User: The target is an L-fucosyltransferase from Decapoda: MENRSSELPDPVFVGFHIRRTDYKRFIKIRYGGRLPETAYYTRALSHYRTKFPDAAVFIVASDYLKYARSELDQYHDVFFSPGFSPGEDMALLASCNHSIITVGSYGFWSAYLAGGEVVYADVTSKIEYRFSRKIYEKSGLDNFIPLPID

The starting design is a 68-residue minibinder: KIIEEESKLKDIKDIMKQLKELAKRIKKLEESDIFDEDEIEKLKKLAKKLKKKIKKNRKELIFFFLKR

Computed backbone of the complex, before any changes:
Amino acid sequence: MENRSSELPDPVFVGFHIRRTDYKRFIKIRYGGRLPETAYYTRALSHYRTKFPDAAVFIVASDYLKYARSELDQYHDVFFSPGFSPGEDMALLASCNHSIITVGSYGFWSAYLAGGEVVYADVTSKIEYRFSRKIYEKSGLDNFIPLPID
Amino acid sequence: KIIEEESKLKDIKDIMKQLKELAKRIKKLEESDIFDEDEIEKLKKLAKKLKKKIKKNRKELIFFFLKR
């Protein structure tokens, strides 16, 4: 629980979903064998820290919390879900004002439900992928912002 | 006052129930490797309704999670 003085702006909650379990063959085929890593996370954090200075608070949910903590636990503005059920973590993410997602439909729907900005990883797909930059742009999702993974 | 608090709790519980159902459907679609256009359309409609409910109840939802 965070105690903020009246001199600081009200917190802006940013849900940060990290999909990491990548051993399923179809995920590697769809994404060309690369998942977003440290460089993407750094860019995504910077985007919201710049946009909401002293106000951005990141709430992380992941299918691999050990990995997510190893990447992000160093930051004072980052907090972690304890690993609720998938539905409860989706509710947590959807309750945030804005979103950072990686890959997959779960992150997409969680961010769509939140209704704010959505920063997403711009991955190259070797086959048609429904949750990609091409589809988001064609769908008129103006609040979805691609960031490079490298 | 008590009635209003119970109505807000009911709305939060309803939102949580629908989100749990949505998450199950999404997981099934990802695991099947089959894109069911009818199921995707149903998910879009459910998600659109839920998005409105979540926006309406955002403060209570945030408070609910901060208590944990």
């Amino acid at each position: 629980m965070e105690n903020r003085s009246s001199e600081l702006p009200d917190p802006v909650f940013v849900g940060f979903h990290i999909r990491r379990t990548d051993y399923k063959r179809f995920i590697k085929i769809r994404y060309g064998g690369r998942l977003p890593e440290t460089a993407y996370y750094t860019r995504a954090l910077s985007h919201y820290r710049t946009k909401f200075p002293d106000a951005a608070v990141f709430i992380v949910a992941s299918d691999y919390l050990k990995y997510a903590r190893s990447e992000l636990d160093q930051y004072h503005d980052v907090f972690f879900s304890p690993g609720f059920s998938p539905g409860e973590d989706m509710a947590l993410l959807a309750s945030c004002n804005h979103s950072i997602i990686t890959v997959g439909s779960y992150g997409f729907w969680s961010a769509y439900l939140a209704g704010g900005e959505v920063v997403y990883a711009d991955v190259t797909s070797k086959i048609e992928y429904r949750f990609s930059r091409k589809i988001y742009e064609k769908s008129g999702l103006d609040n979805f912002i691609p960031l490079p993974i490298d | 006052k008590i009635i209003e608090e119970e109505s807000k709790l009911k709305d939060i519980k309803d939102i949580m129930k629908q989100l749990k159902e949505l998450a199950k459907r999404i997981k099934k679609l990802e695991e099947s490797d089959i894109f069911d256009e009818d199921e995707i359309e149903k998910l879009k409609k459910l998600a659109k309704k839920l998005k409105k409910k979540i926006k309406k109840n955002r403060k209570e939802l945030i408070f609910f999670f901060l208590k944990r």

Where does it sit?

Advisor: Its two helices lie across a largely nonpolar patch formed by the target's Met90, Ala91, Ala94, Trp109 and Leu113, with the connecting loop near target Arg130. All structures and outcomes here are computed predictions rather than laboratory measurements.

User: What do the binder swaps Glu31→Ser and Arg58→Ser do together?

Advisor: Glu31, in helix 1, has no lasting contact, while Arg58, in helix 2, hydrogen-bonds to the target backbone at Ala94, Ser95, Cys96 and Ala114. Computed binding goes down sharply. Ser58 only touches target Phe13, and the binder shifts position. Serine is probably too short to replace those bonds, though this step doesn't separate the swaps.

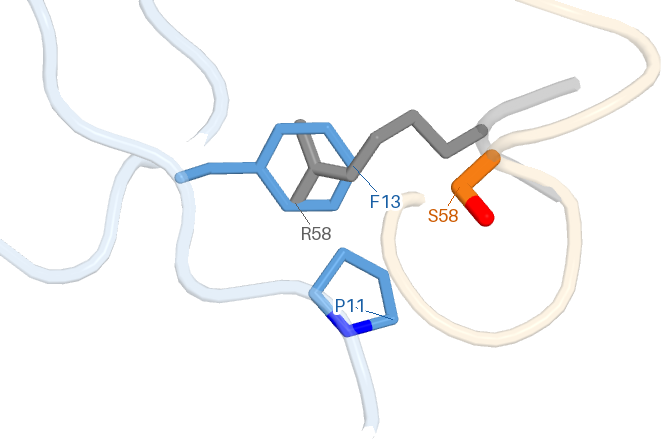
Arg58→Ser near target Pro11 and Phe13, with the old binder overlaid on the new pose, the old side chain gray, the new orange and target residues blue. Each close-up shows one of several predicted models, with close polar atoms joined by dashes; the description keeps to bonds found in a majority of the models.

User: And Glu31→Leu alone?

Advisor: The glutamate has no regular partner on the target. Computed binding is essentially unchanged, so the starting design remains the baseline. Leucine finds no partner either, which points toward Arg58 as the source of the previous loss.

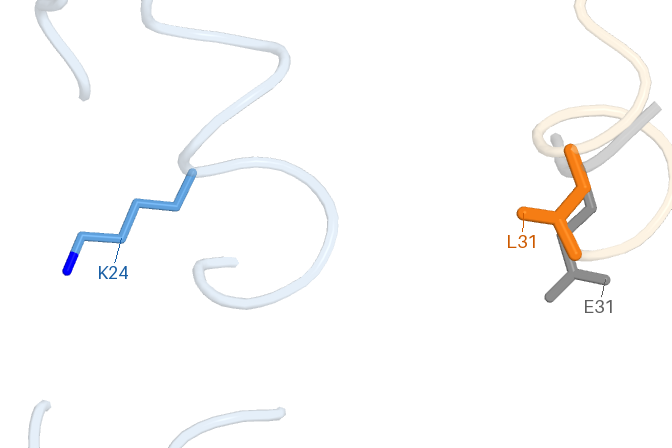
Glu31→Leu, with target Lys24.

User: What about Glu30→His?

Advisor: Glu30, in helix 1, forms a salt bridge with target Arg19 and hydrogen-bonds to target Ser105. The swap is predicted to destabilize the complex. Histidine hydrogen-bonds to the target's Arg19, Asp22 and Tyr23, but these bonds apparently don't replace a negative charge facing the arginine.

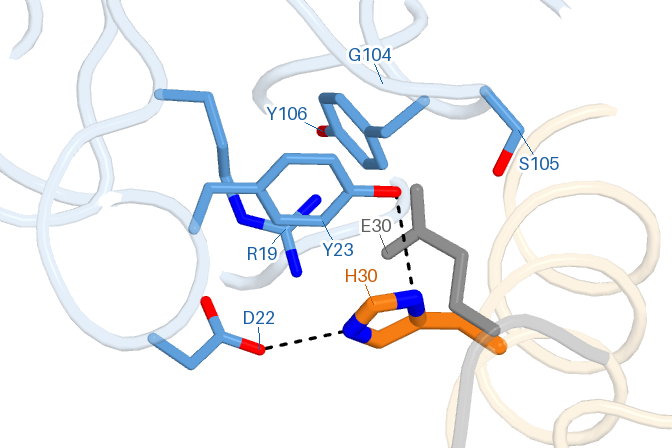
Glu30→His among target Arg19, Asp22, Tyr23 and Ser105.

User: How does Leu19→Ile fare?

Advisor: Leu19, in helix 1, rests against target Met90 and Ala91. Computed binding goes up, and Ile19 enters the baseline. It keeps both contacts, while binder Leu22 trades target Met90 for Leu113, which binder Leu50 also reaches. Branching closer to the backbone may help the neighboring nonpolar side chains settle together.

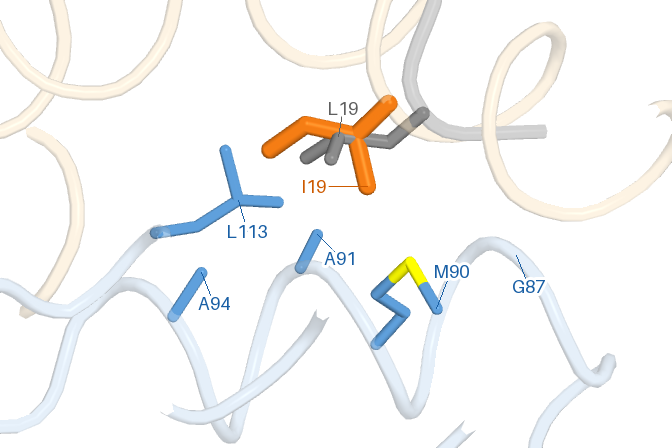
Leu19→Ile beside target Met90, Ala91 and Leu113.

User: What happens with Ala23→Val and Phe65→Met?

Advisor: Ala23, in helix 1, touches target Met90; Phe65, in helix 2, meets target Phe84, Ala91, Leu92 and Ser95. The pair is predicted to stabilize the complex, and both are kept. Val23 reaches target Pro86 and Tyr106 as well as Met90, and Met65 lies against target Glu88, Ala91 and Leu92. Binder Lys20 loses its salt bridge to target Glu88. Valine may fill spare room and flexible methionine may follow the surface better, but neither can be credited alone.

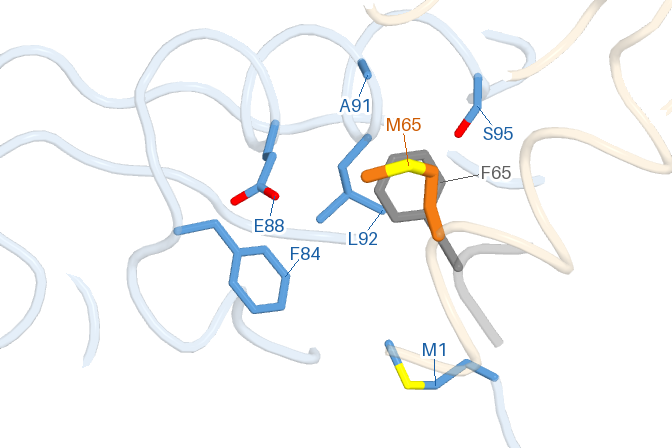
Phe65→Met near target Phe84, Glu88, Ala91 and Leu92.

User: What does Ile19→Arg do?

Advisor: Ile19 now sits against target Gly87, Met90 and Ala91. The variant is far inferior by the score. It has no reliable placement on the target, so new contacts can't be described. A long, charged side chain probably fits poorly on this close, nonpolar surface.

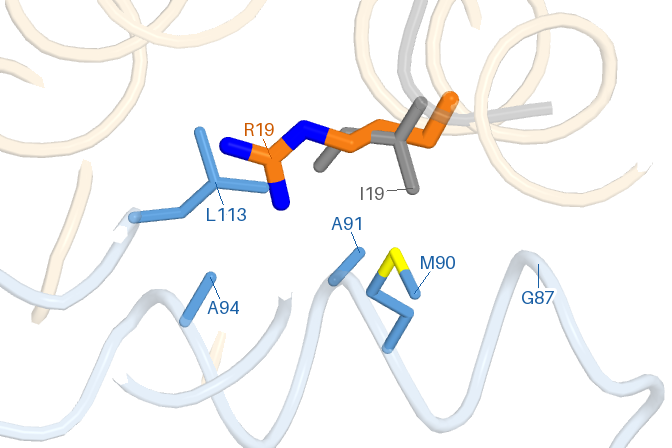
Ile19→Arg, with target Gly87, Met90 and Ala91.

User: And Ile19→Trp with Arg68→Trp?

Advisor: Ile19 covers that same patch, while Arg68, at the binder's tip, touches target Phe84 and pairs with target Glu88. Computed binding drops steeply, and the binder's position is again uncertain. Tryptophan may be too bulky at 19, and it removes the charge at 68; either could contribute.

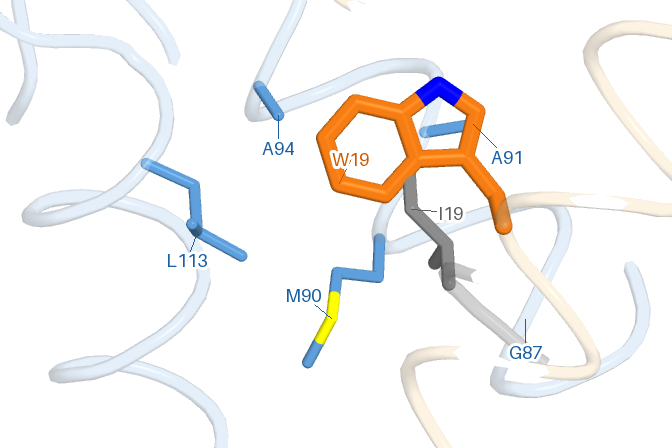
Ile19→Trp, with target Gly87, Met90 and Ala91.

User: How about Phe35→Glu with Met65→Phe?

Advisor: Phe35, in the loop, leans on target Arg130, and Met65 touches target Glu88, Ala91 and Leu92. The result is about level by the score, so neither swap is kept. Phe65 has the same partners as methionine. Binder Glu35 and Glu37 form salt bridges with target Arg130, while binder Arg68 loses its contacts, so gains and losses may cancel.

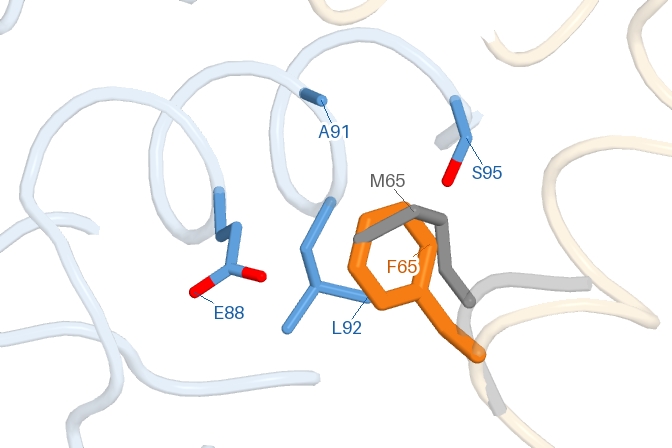
Met65→Phe beside target Glu88, Ala91, Leu92 and Ser95.

User: What comes of Asp36→Asn?

Advisor: Asp36 is a loop residue with no persistent target contact. Computed binding holds roughly steady, and the baseline stays. Asparagine makes no lasting contact either, suggesting that this charge matters little.

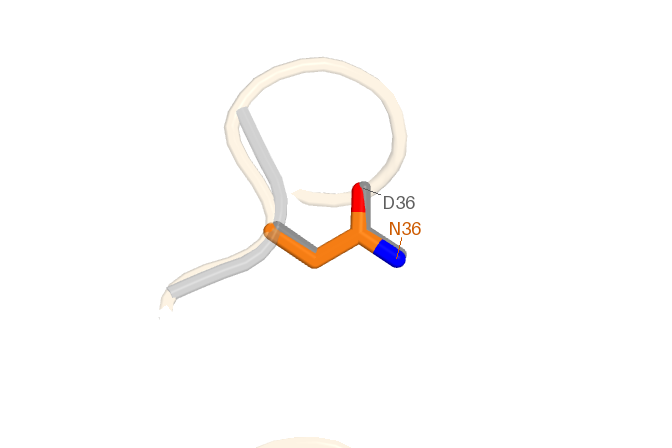
Asp36→Asn, with no target residue near enough to draw.

User: What about Leu22→Phe and Leu43→Asn?

Advisor: Leu22, in helix 1, touches target Leu113, and Leu43, in helix 2, touches target Trp109. This design is superior by the score and becomes the baseline. Phe22 spans both target residues, while Asn43 stays against Trp109. Elsewhere, binder Glu30 gains a hydrogen bond to target Tyr23, binder Asp33 pairs with target Arg130, and binder Phe35 reaches target Ser105. The larger ring may cover the nonpolar patch more fully, though the swaps' separate effects are unknown.

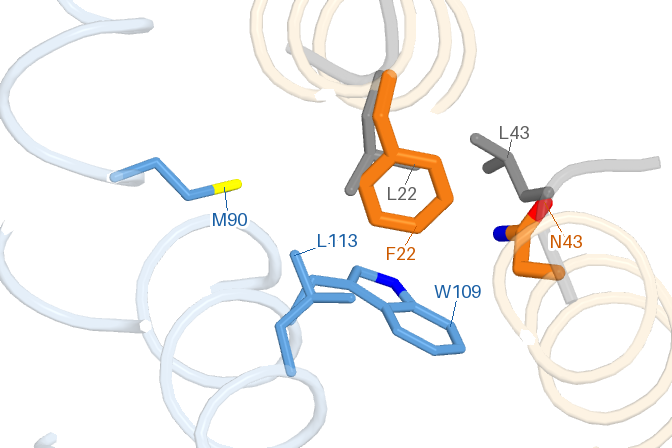
Leu22→Phe and Leu43→Asn near target Met90, Trp109 and Leu113.

User: How do Glu30→Asp and Ile62→Leu compare with that?

Advisor: Glu30 engages target Arg19 and Tyr23; Ile62, in helix 2, contacts target Phe13, Ser95 and Cys96. Computed binding goes down. Asp30 hydrogen-bonds to target Ser105 instead, and Leu62 loses target Cys96. Aspartate may be too short for the salt bridge, although the altered shape at 62 could also matter.

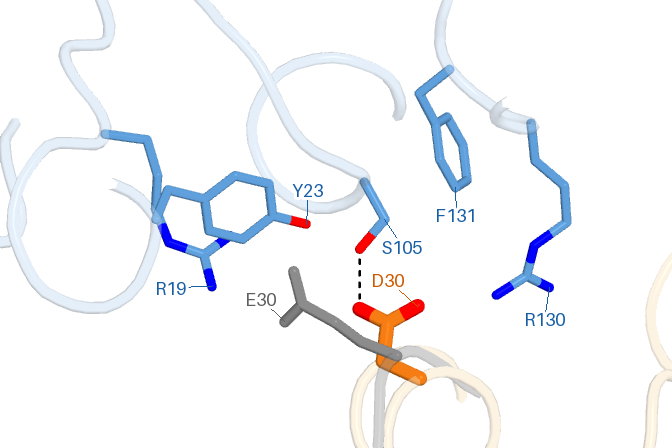
Glu30→Asp among target Arg19, Tyr23 and Ser105.

User: And Ile26→Leu with Ile62→Leu?

Advisor: Ile26, in helix 1, lies against target Ser105 and Trp109, and Ile62 against target Phe13, Ser95 and Cys96. These swaps are predicted to destabilize the complex. Leu26 no longer reaches target Ser105, and Leu62 again misses target Cys96. Isoleucine's branching may suit these spots better, but neither swap appears alone.

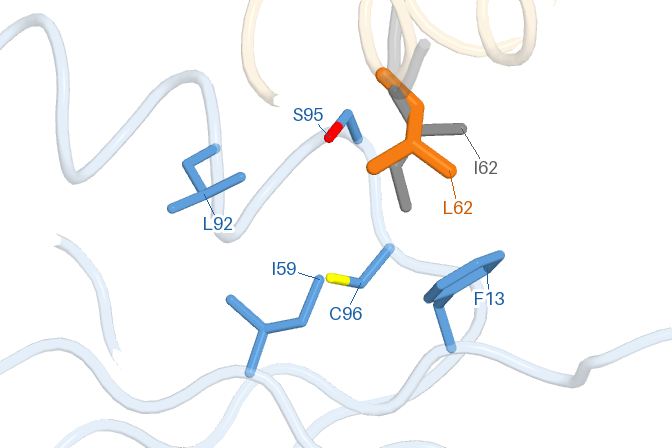
Ile62→Leu beside target Phe13, Ser95 and Cys96.

User: What do Lys44→Asp and Leu66→Ala do?

Advisor: Both are in helix 2. Lys44 lies along target Trp109 and Tyr112 and hydrogen-bonds to the backbone of target Ser139; Leu66 touches target Met1 and Phe13. The variant is inferior by the score. Asp44 forms a salt bridge with target Arg130, and Ala66 has no stable contact. The new charge pair probably can't repay what the longer side chains supplied.

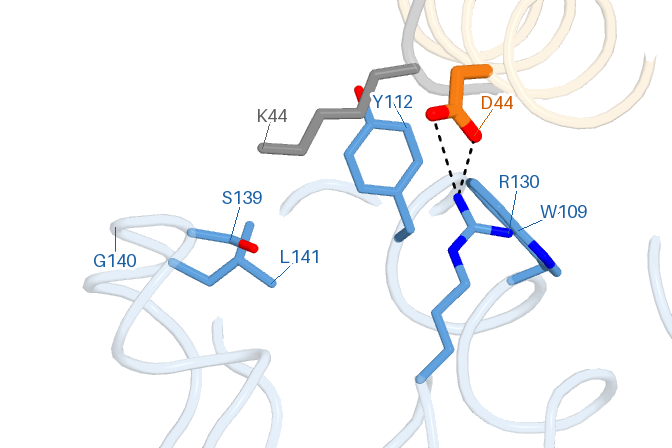
Lys44→Asp near target Trp109, Tyr112, Arg130 and Ser139.

User: What about Ile19→Val with Ile26→Arg?

Advisor: Ile19 contacts target Gly87, Met90 and Ala91, and Ile26 contacts target Ser105 and Trp109. The step is predicted to destabilize the complex greatly. Val19 loses target Gly87, while Arg26 keeps isoleucine's partners, hydrogen-bonds to target Ser105 and adds target Tyr106. Those contacts don't explain so large a loss; partly burying a charge is one possible cost.

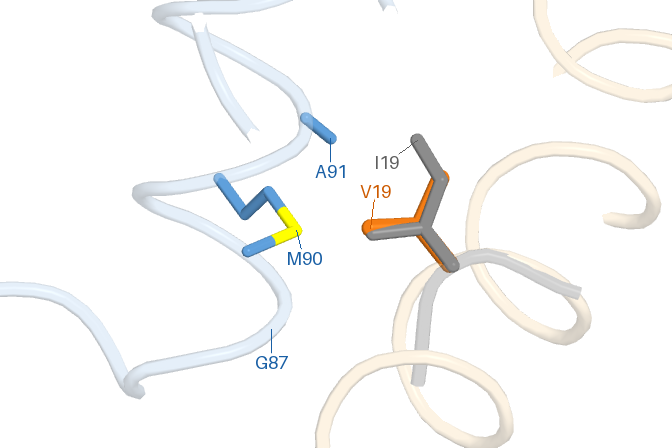
Ile19→Val beside target Gly87, Met90 and Ala91.

User: How does Phe35→Lys with Met65→Phe turn out?

Advisor: In this baseline, Phe35 nestles among target Ser105, Phe108, Arg130, Phe131, Ile135 and Tyr136. Met65 still meets target Glu88, Ala91 and Leu92. Computed binding goes down. Lys35 only grazes target Arg130, and Phe65 exchanges target Glu88 for Phe84. Vacating an aromatic pocket and putting a positive charge near arginine are plausible causes. The earlier Glu35 offered the opposite charge and replaced a less enclosed ring, which may explain why that pair was tolerated.

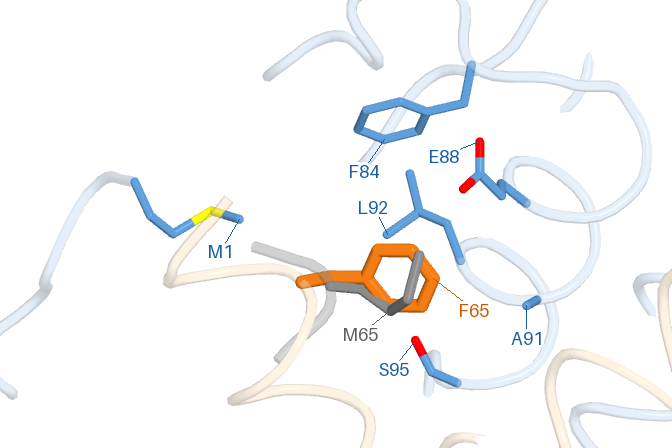
Met65→Phe near target Phe84, Glu88, Ala91 and Leu92.

User: And Lys51→Arg?

Advisor: Lys51, in helix 2, rests on target Tyr112 and Leu113. Arginine is inferior by the score. It keeps both contacts, reaches target Gly115 and hydrogen-bonds to the backbone of target Tyr112, so the local changes don't account for the result. The cost may lie in the loop, where binder Asp33 and Phe35 lose contacts.

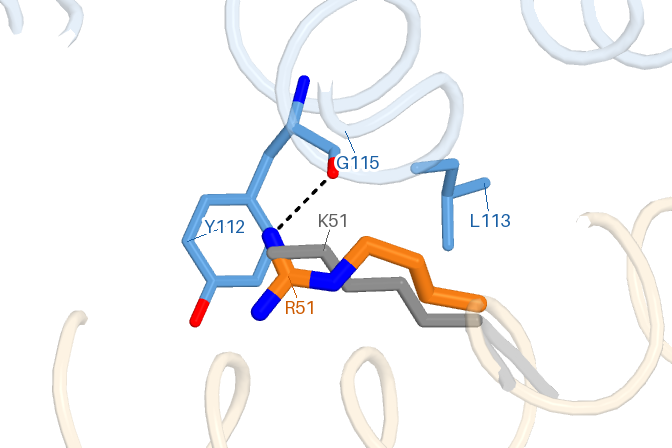
Lys51→Arg beside target Tyr112, Leu113 and Gly115.

User: What happens with Met16→Arg and Arg58→Asp?

Advisor: Met16, in helix 1, touches target Glu88 and Ala91, and Arg58 bonds to the target backbone at Ala94, Ser95, Cys96 and Ala114. Computed binding falls a long way, and no dependable arrangement of the complex emerges. Aspartate cannot donate hydrogen bonds to backbone carbonyls as arginine does, which is a likely cause, though Arg16 may contribute.

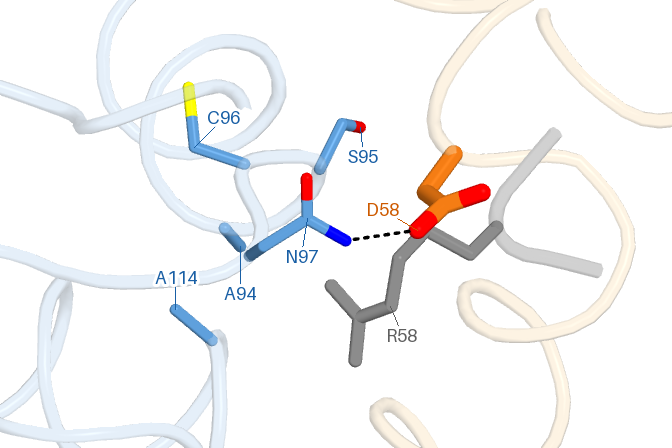
Arg58→Asp, with target Ala94, Ser95, Cys96 and Ala114.

User: Which design comes out best overall?

Advisor: The one carrying Leu19→Ile, Leu22→Phe, Ala23→Val, Leu43→Asn and Phe65→Met. It is far superior to the start by the score, and its interface is predicted with confidence.

Its sequence is: KIIEEESKLKDIKDIMKQIKEFVKRIKKLEESDIFDEDEIEKNKKLAKKLKKKIKKNRKELIFFMLKR

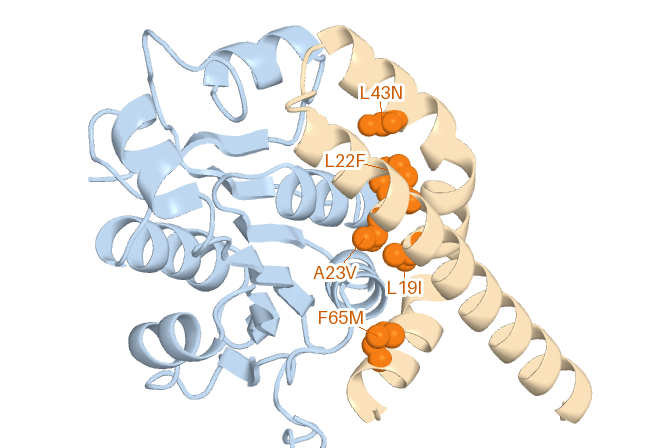
The whole final complex, with the target pale blue, the binder pale orange and side chains that differ from the start as orange spheres.

User: So what does this target want from a binder?

Advisor: The predictions favor a closely fitted nonpolar face, with binder Ile19, Phe22, Val23 and Ile26 covering the surface around target Met90, Ala91, Trp109 and Leu113. Binder Ile62, Met65 and Leu66 extend that face toward target Phe13 and Leu92, and Phe35 fills the pocket beside target Arg130. Of the retained swaps, only Ile19 shows its benefit in isolation.

Around this core, they favor polar side chains with enough reach: glutamate at binder position 30 for target Arg19, arginine at 58 for the target backbone, and probably lysine at 44 along the target's aromatic rings. At binder position 51, lysine is preferred to arginine, while 31 and 36 tolerate the single swaps made there.

They disfavor arginine at binder position 19 and histidine at 30. Paired swaps also suggest avoiding great bulk at 19, positive charge at 26 or 35, leucine at 62, and shorter side chains at 30 or 58. An added hydrogen bond or salt bridge doesn't by itself raise computed binding.